The target was a bacterial YHS domain-containing protein. Its binding site spanned helices and loops, which a 72-residue minibinder met with its first and third helices.

Target sequence: MRKVFLTILMFSTVFTFAASKQLLNLDRSGLAIQGYDPVAFFMDQRPVQGNEMFQSNYNGAKYYFVSMEHKAAFDKDPAKYEPQFGGYCAYGVSRGNRAPVKIEAWQIVNGRLLMQYDLDIKNNFNKDQQGSLNKADQNWPGLVDKYGK

Starting binder sequence: EDEDEEADEEFDRLFERVVELVEELDAEATEEGVEELLELRREIAEKFDEADDRVQFVAAVIEAAFRRIRER

The predicted pose of the binder on its target:
């Protein structure tokens, strides 16, 4: 009886990790969203200041949380809670700008945490919310390519 | 290429000053600060195309700041 050895030719693909560029609105310590808890916007529907005792790093940004429970939720699915557009103003990105944000001008749209420059700019975004979000999504890769690190 | 980069850098400098000045005026409105914000608006309109989306965003920021000053 001839044994047929099926030689599986394993192509060794060299995975070169190209450092993916990031464009992030961080303070000088690398802290995102001014230390507010990203999970609290989803679970508590309000801004909640986190603290340094409960923190994680994700995609080059540092995040604070109000509790170990919120930290654990973030660590399970950080992409779910991550502020969109690097934590820059979503309306600014829809217009090709990187703008700072005020935490009070937060909103969740289609499960996505968005930050805005202020309440007046948030109102402008919401005049055509889906259109503005679409433009921000179209513009974001180019902003990352140009300004990212 | 170099002209586009220089124009983008100039826009970014002007925008950064607008943001800084708006924060100052939100904290304390002064006649000098309002006059500077008006000058920045005029300078941006002279140097850049009003149809540019970036210019429209800055215009929205400035308009909102003036509204807040009037409401105080």
């Amino acid at each position: 009886m001839r044994k047929v050895f099926l030689t599986i030719l394993m192509f060794s693909t060299v995975f070169t990790f190209a450092a993916s560029k990031q464009l992030l609105n961080l303070d000088r310590s690398g802290l995102a969203i001014q230390g507010y808890d990203p999970v609290a916007f989803f679970m508590d529907q309000r801004p909640v200041q986190g603290n340094e005792m409960f923190q994680s790093n994700y995609n080059g940004a540092k995040y604070y949380f109000v509790s170990m429970e919120h930290k654990a939720a973030f660590d399970k699915d950080p992409a779910k809670y991550e502020p969109q557009f690097g934590g820059y103003c979503a309306y600014g990105v829809s217009r090709g700008n990187r703008a700072p944000v005020k935490i009070e001008a937060w909103q969740i749209v289609n499960g996505r945490l968005l930050m805005q420059y202020d309440l007046d700019i948030k109102n402008n975004f919401n005049k055509d919310q889906q259109g503005s979000l679409n433009k921000a999504d179209q513009n974001w890769p180019g902003l990352v390519d140009k300004y990212g690190k | 290429e170099d002209e586009d980069e220089e124009a983008d850098e100039e826009f970014d400098r002007l925008f950064e000053r607008v943001v800084e000045l708006v924060e100052e005026l939100d904290a304390e409105a002064t006649e000098e600060g309002v006059e500077e914000l008006l000058e920045l608006r005029r300078e941006i309109a002279e140097k850049f195309d009003e149809a540019d989306d970036r210019v429209q965003f800055v215009a929205a920021v400035i308009e909102a700041a003036f509204r807040r000053i009037r409401e105080r």

In the starting model, binder F57 sat among target C89, Y91, G92, R95, N97, A99 and I121, while binder F15, V19 and V61 covered target A99, P100, Y117 and I121. Salt bridges reached the target's R95, K102, D118, D120, K135 and K146. All structures and binding outcomes here were computational estimates, and none was measured. Each binder mutant was compared with the parent sequence, meaning the best design at that point.

Taken on its own, D4E appeared neutral for predicted binding. Neither aspartate nor the longer glutamate made a lasting target contact from this helix 1 position, and the charge was unchanged. The parent sequence kept D4.

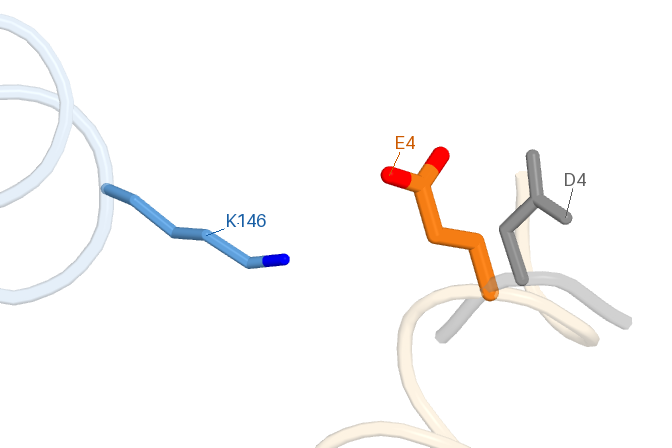
D4E near target K146, with the old side chain in gray, the new one in orange and the target in blue. Only one of the repeated predictions is pictured each time, with dashes for its possible hydrogen bonds; the discussion ignores those that don't recur across predictions.

Under A64K, the computed affinity hardly moved. The lysine on helix 3 rested against target D120, as alanine had. Binder D12 gained a salt bridge to target R98, but binder D26 and R67 lost theirs to target K102 and D120, and binder V61 left target I121. A positive charge beside an acid thus brought no net benefit, and it was not kept.

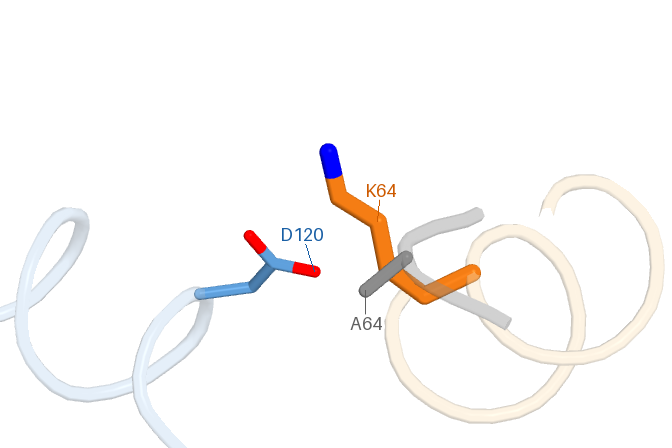
A64K beside target D120.

E16A with R54N, compared with the parent sequence, was predicted to reduce affinity. Position 16 on helix 1 had no stable target contact in either form. On helix 3, N54 retained the backbone hydrogen bond to target R95 but gave up arginine's packing against target G96 and N97 and its hydrogen bond to N97. The bond from binder D12 to target Y147 also disappeared. The contacts pointed toward position 54, although neither mutation was tested alone. Both were dropped.

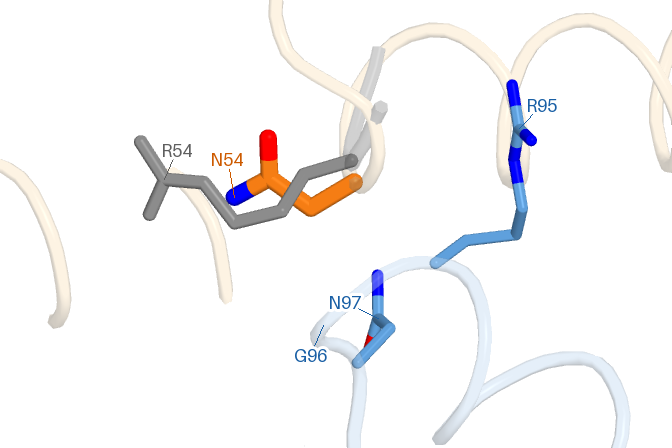
R54N with target R95, G96 and N97.

Taken together, D53E and F57R appeared to disfavor predicted binding strongly. On helix 3, D53 had formed salt bridges with target R95 and K135, and F57 had filled the center of the site. The mutant could not be placed reliably, so its contacts were unknown. Burying a charge where an aromatic ring had been was a plausible cause, but D53E may have contributed. The parent sequence stood.

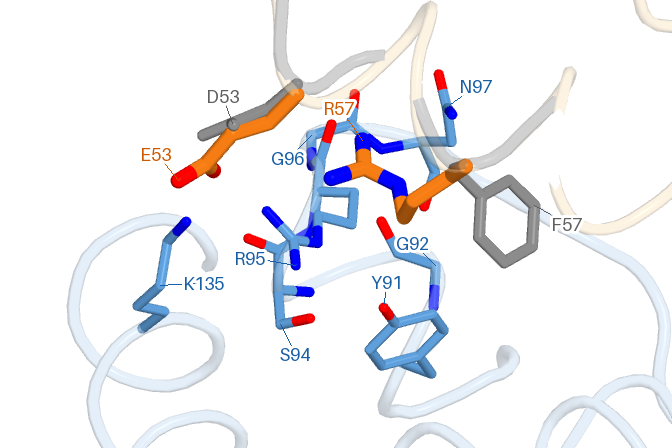
F57R and D53E laid onto the parent's pose, with target Y91, G92, S94, R95, G96, N97 and K135.

Under D12W, the modelled affinity moved downward. The tryptophan on helix 1 preserved a hydrogen bond to target Y147 and added packing against target N97 and R98, while binder D8 also bonded to that tyrosine. These added contacts did not explain the decline, and the mutant was set aside.

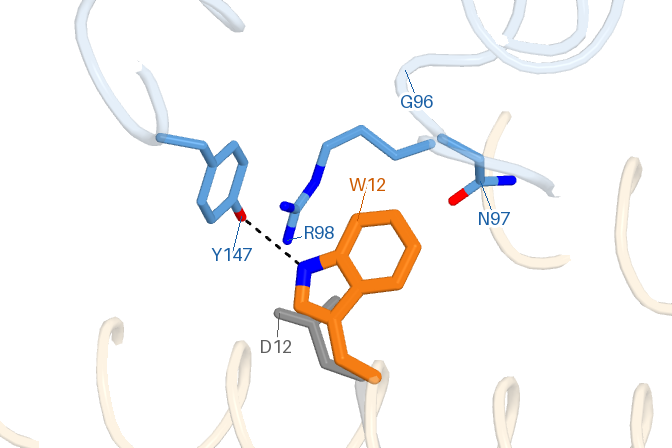
D12W with target G96, N97, R98 and Y147.

D12F was predicted to reduce affinity relative to the parent sequence. Phenylalanine could not make aspartate's hydrogen bond to target Y147 and only grazed target R98, although binder D8 again picked up a bond to the tyrosine. The two aromatic mutants suggested that bulk was poorly suited here, and D12 stayed.

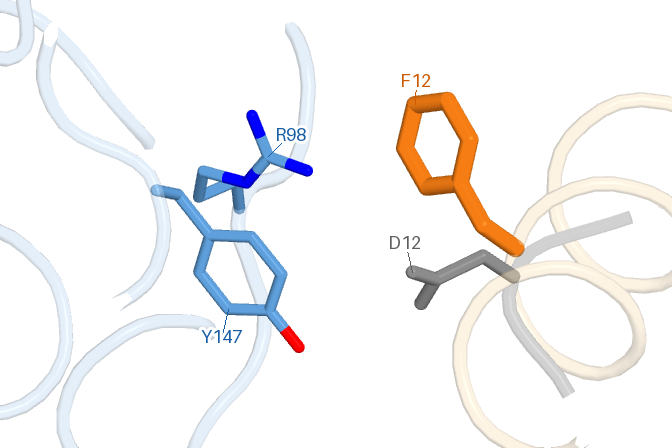
D12F with target R98 and Y147.

On its own, A60L appeared to favor binding in the prediction. Alanine on helix 3 had scarcely reached target I121 and N124, whereas leucine packed against target Y91 and N124. The larger nonpolar side chain probably filled spare room, outweighing the lost salt bridge between binder D53 and target K135. This mutant became the parent sequence.

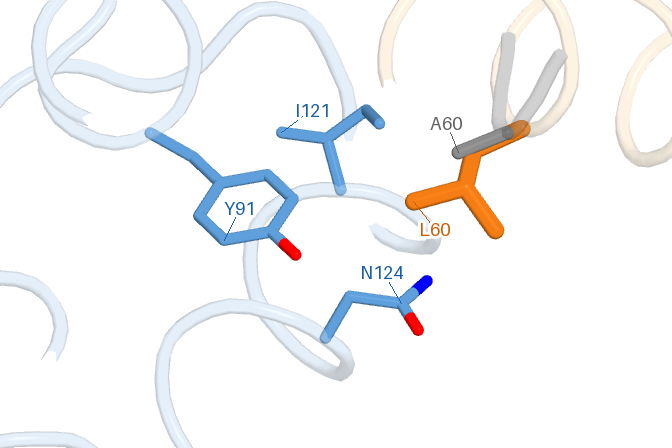
A60L with target Y91, I121 and N124.

Under D12N and A64G, the computed affinity moved upward. N12 kept the hydrogen bond to target Y147 without aspartate's charge, and G64 made only glancing contact with target D120, where alanine had packed. Binder D53 regained its salt bridge to target K135. The gain could not be assigned to either mutation, and both were carried forward with A60L.

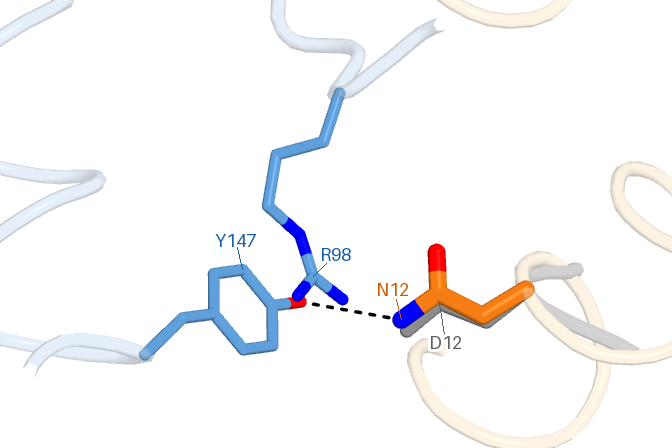
D12N with target R98 and Y147.

D53Y with R54H, compared with the new parent sequence, was predicted to reduce affinity sharply. Y53 lay against target R95 and K135 but could not replace the salt bridges to them. H54 held the backbone hydrogen bonds to target R95 and N97 while losing the packing against target G96 and N97. Binder Q56 also lost its hydrogen bond to target R95. A looser fit along this whole stretch was the likely reason, and neither mutation was retained.

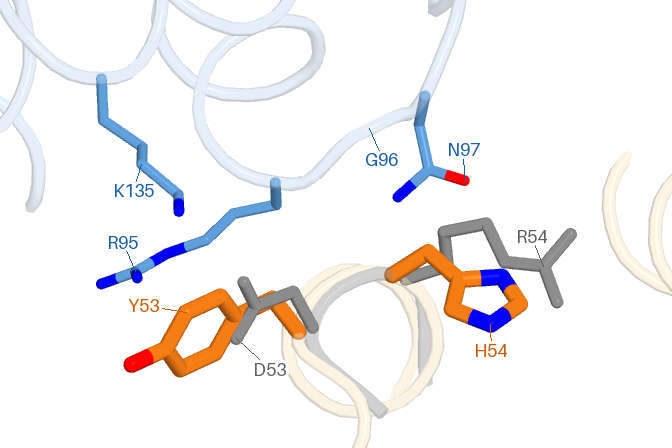
R54H and D53Y with target R95, G96, N97 and K135.

Taken alone, N12M appeared to disfavor modelled binding. Methionine touched target Y147 without asparagine's hydrogen bond. Binder F15 and L60 also lost the contacts they had in the parent with target N97 and I121, respectively. This fitted a preference for a short polar side chain, and N12 remained.

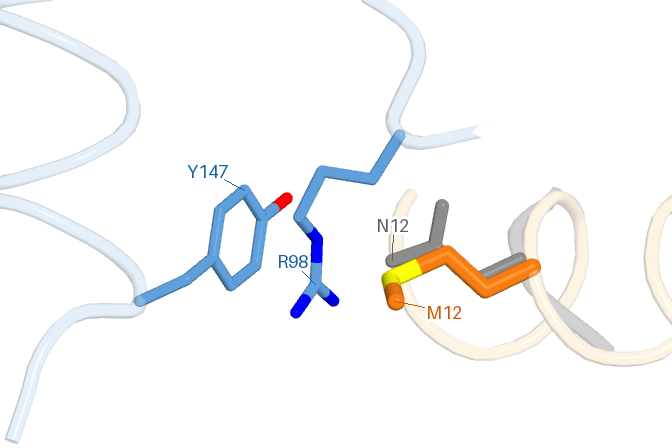
N12M with target R98 and Y147.

Under E9A, the predicted affinity stayed about level. Neither residue engaged the target consistently from this helix 1 position, so the charge seemed dispensable. The parent sequence was unchanged.

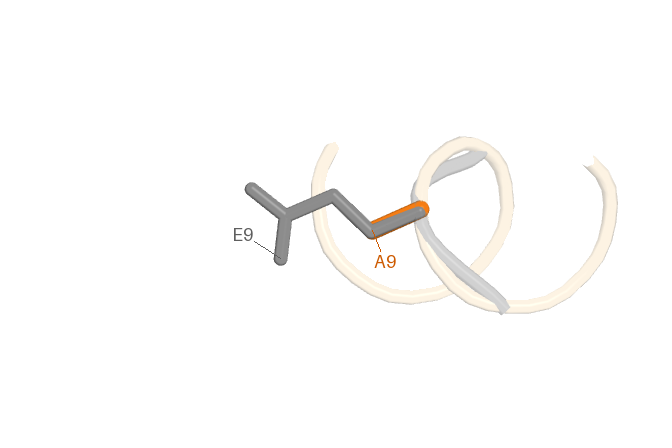
E9A, with no target residue close enough to be drawn.

D53P was predicted to preserve the parent sequence's affinity. Proline still leaned on target R95, though the salt bridges to target R95 and K135 were gone. Those bridges therefore seemed nonessential, and their loss alone was unlikely to explain the D53Y and R54H result. With no clear gain, D53 stayed.

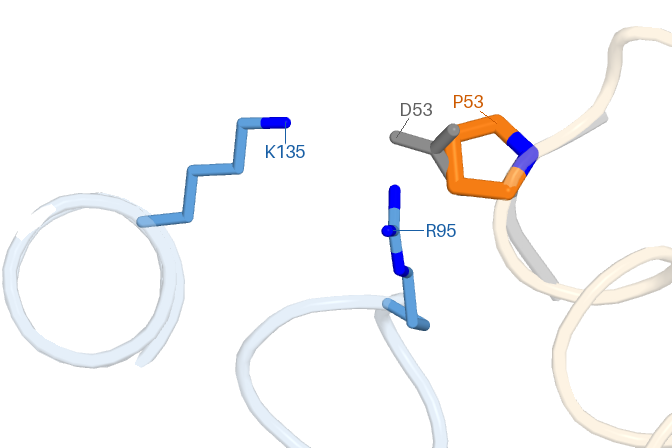
D53P with target R95 and K135.

Together, the reversions N12D and L60A appeared to disfavor computed binding. D12 still hydrogen-bonded to target Y147, but A60 only brushed target I121 and N124, where leucine had packed against both and against target Y91. Binder V61 gained contact with target I121. The result agreed with the earlier benefit of leucine, without isolating position 12. N12 and L60 were kept.

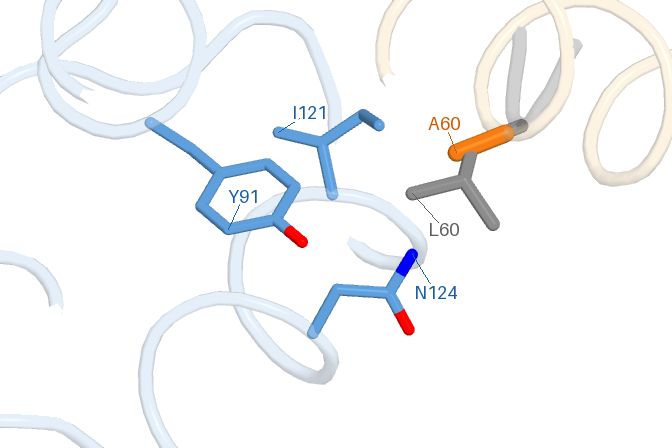
L60A with target Y91, I121 and N124.

Under V19H, the expected affinity rose. Histidine on helix 1 maintained valine's packing against target P100 and Y117 and added a hydrogen bond to that tyrosine. Binder F15 shifted contact from target N97 to P100, and binder V61 replaced L60 against target I121. A ring able both to pack and to hydrogen-bond probably suited this partly polar surface. V19H joined the parent sequence.

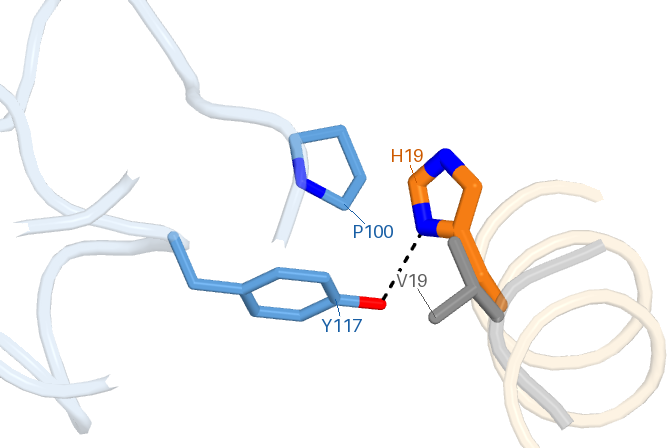
V19H with target P100 and Y117.

F57V with R68K, compared with that parent sequence, was predicted to lower affinity. Valine reached only target Y91 and R95, leaving much of phenylalanine's pocket untouched. Farther along helix 3, K68 kept the salt bridge to target D118, lost the one to target D120 and sat near the like charge of target K102. Binder D53 and Q56 lost their polar links to target R95. Either mutation could have been costly, and both were discarded.

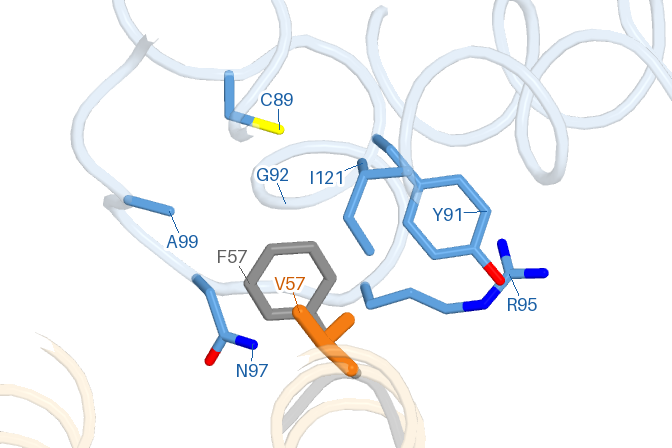
F57V with target C89, Y91, G92, R95, N97, A99 and I121.

By itself, H19R appeared to disfavor predicted binding. Arginine still covered target P100 and Y117 but lacked histidine's hydrogen bond. Along helix 1, binder N12 lost its bond to target Y147, binder D8 stopped packing against target K146, and binder F15 moved back from target P100 to N97. The long, charged side chain may have disturbed how the helix sat. H19 was retained.

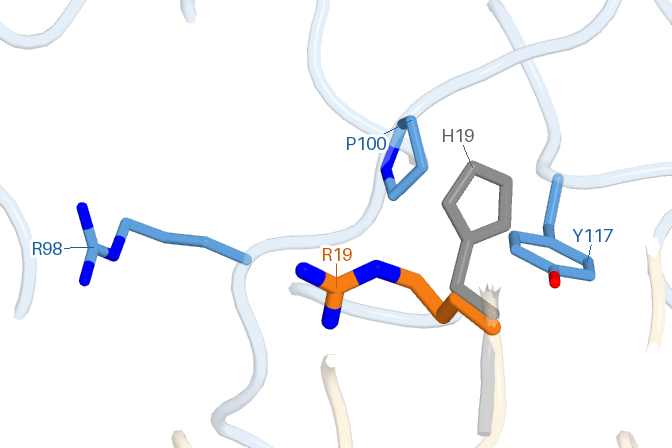
H19R with target R98, P100 and Y117.

The best design carried D12N, V19H, A60L and A64G. It had a confidently modelled interface and was predicted to bind far better than the starting binder.

Final binder sequence: EDEDEEADEEFNRLFERVHELVEELDAEATEEGVEELLELRREIAEKFDEADDRVQFVALVIEGAFRRIRER

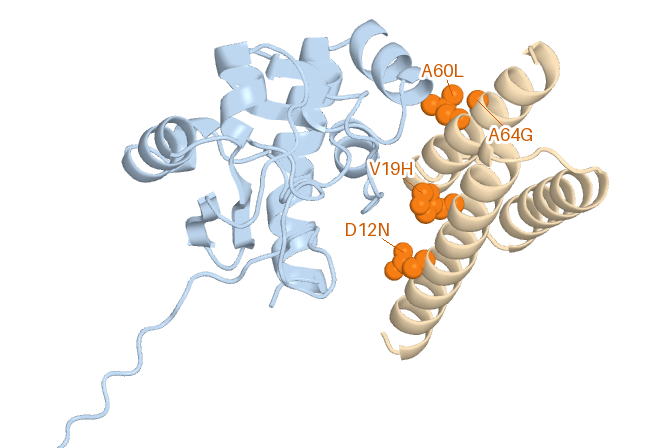
The final complex, with the target in pale blue, the binder in pale orange and the side chains that differ from the start as orange spheres.

Overall, the predictions favored a nonpolar center on binder helix 3, with aromatic F57 in the pocket around target Y91, leucine at 60 reaching target Y91 and N124, and V61 against target Y117 and I121. On binder helix 1, alongside F15, they favored histidine at 19 to pack and hydrogen-bond with target Y117, and a short polar residue at 12 facing target Y147. The best design also kept binder R54 along target R95 to N97, binder R67 and R68 at the target's acidic D118 and D120 patch, and binder D8 and D26 opposite target K146 and K102. Binder positions 4 and 9 tolerated the changes tried, 53 accepted proline, and 64 accepted lysine or, alongside D12N, glycine. The predictions argued against bulky residues at 12 and arginine at 19, and also against replacing R54, F57 or R68, although those three were changed only in double mutants.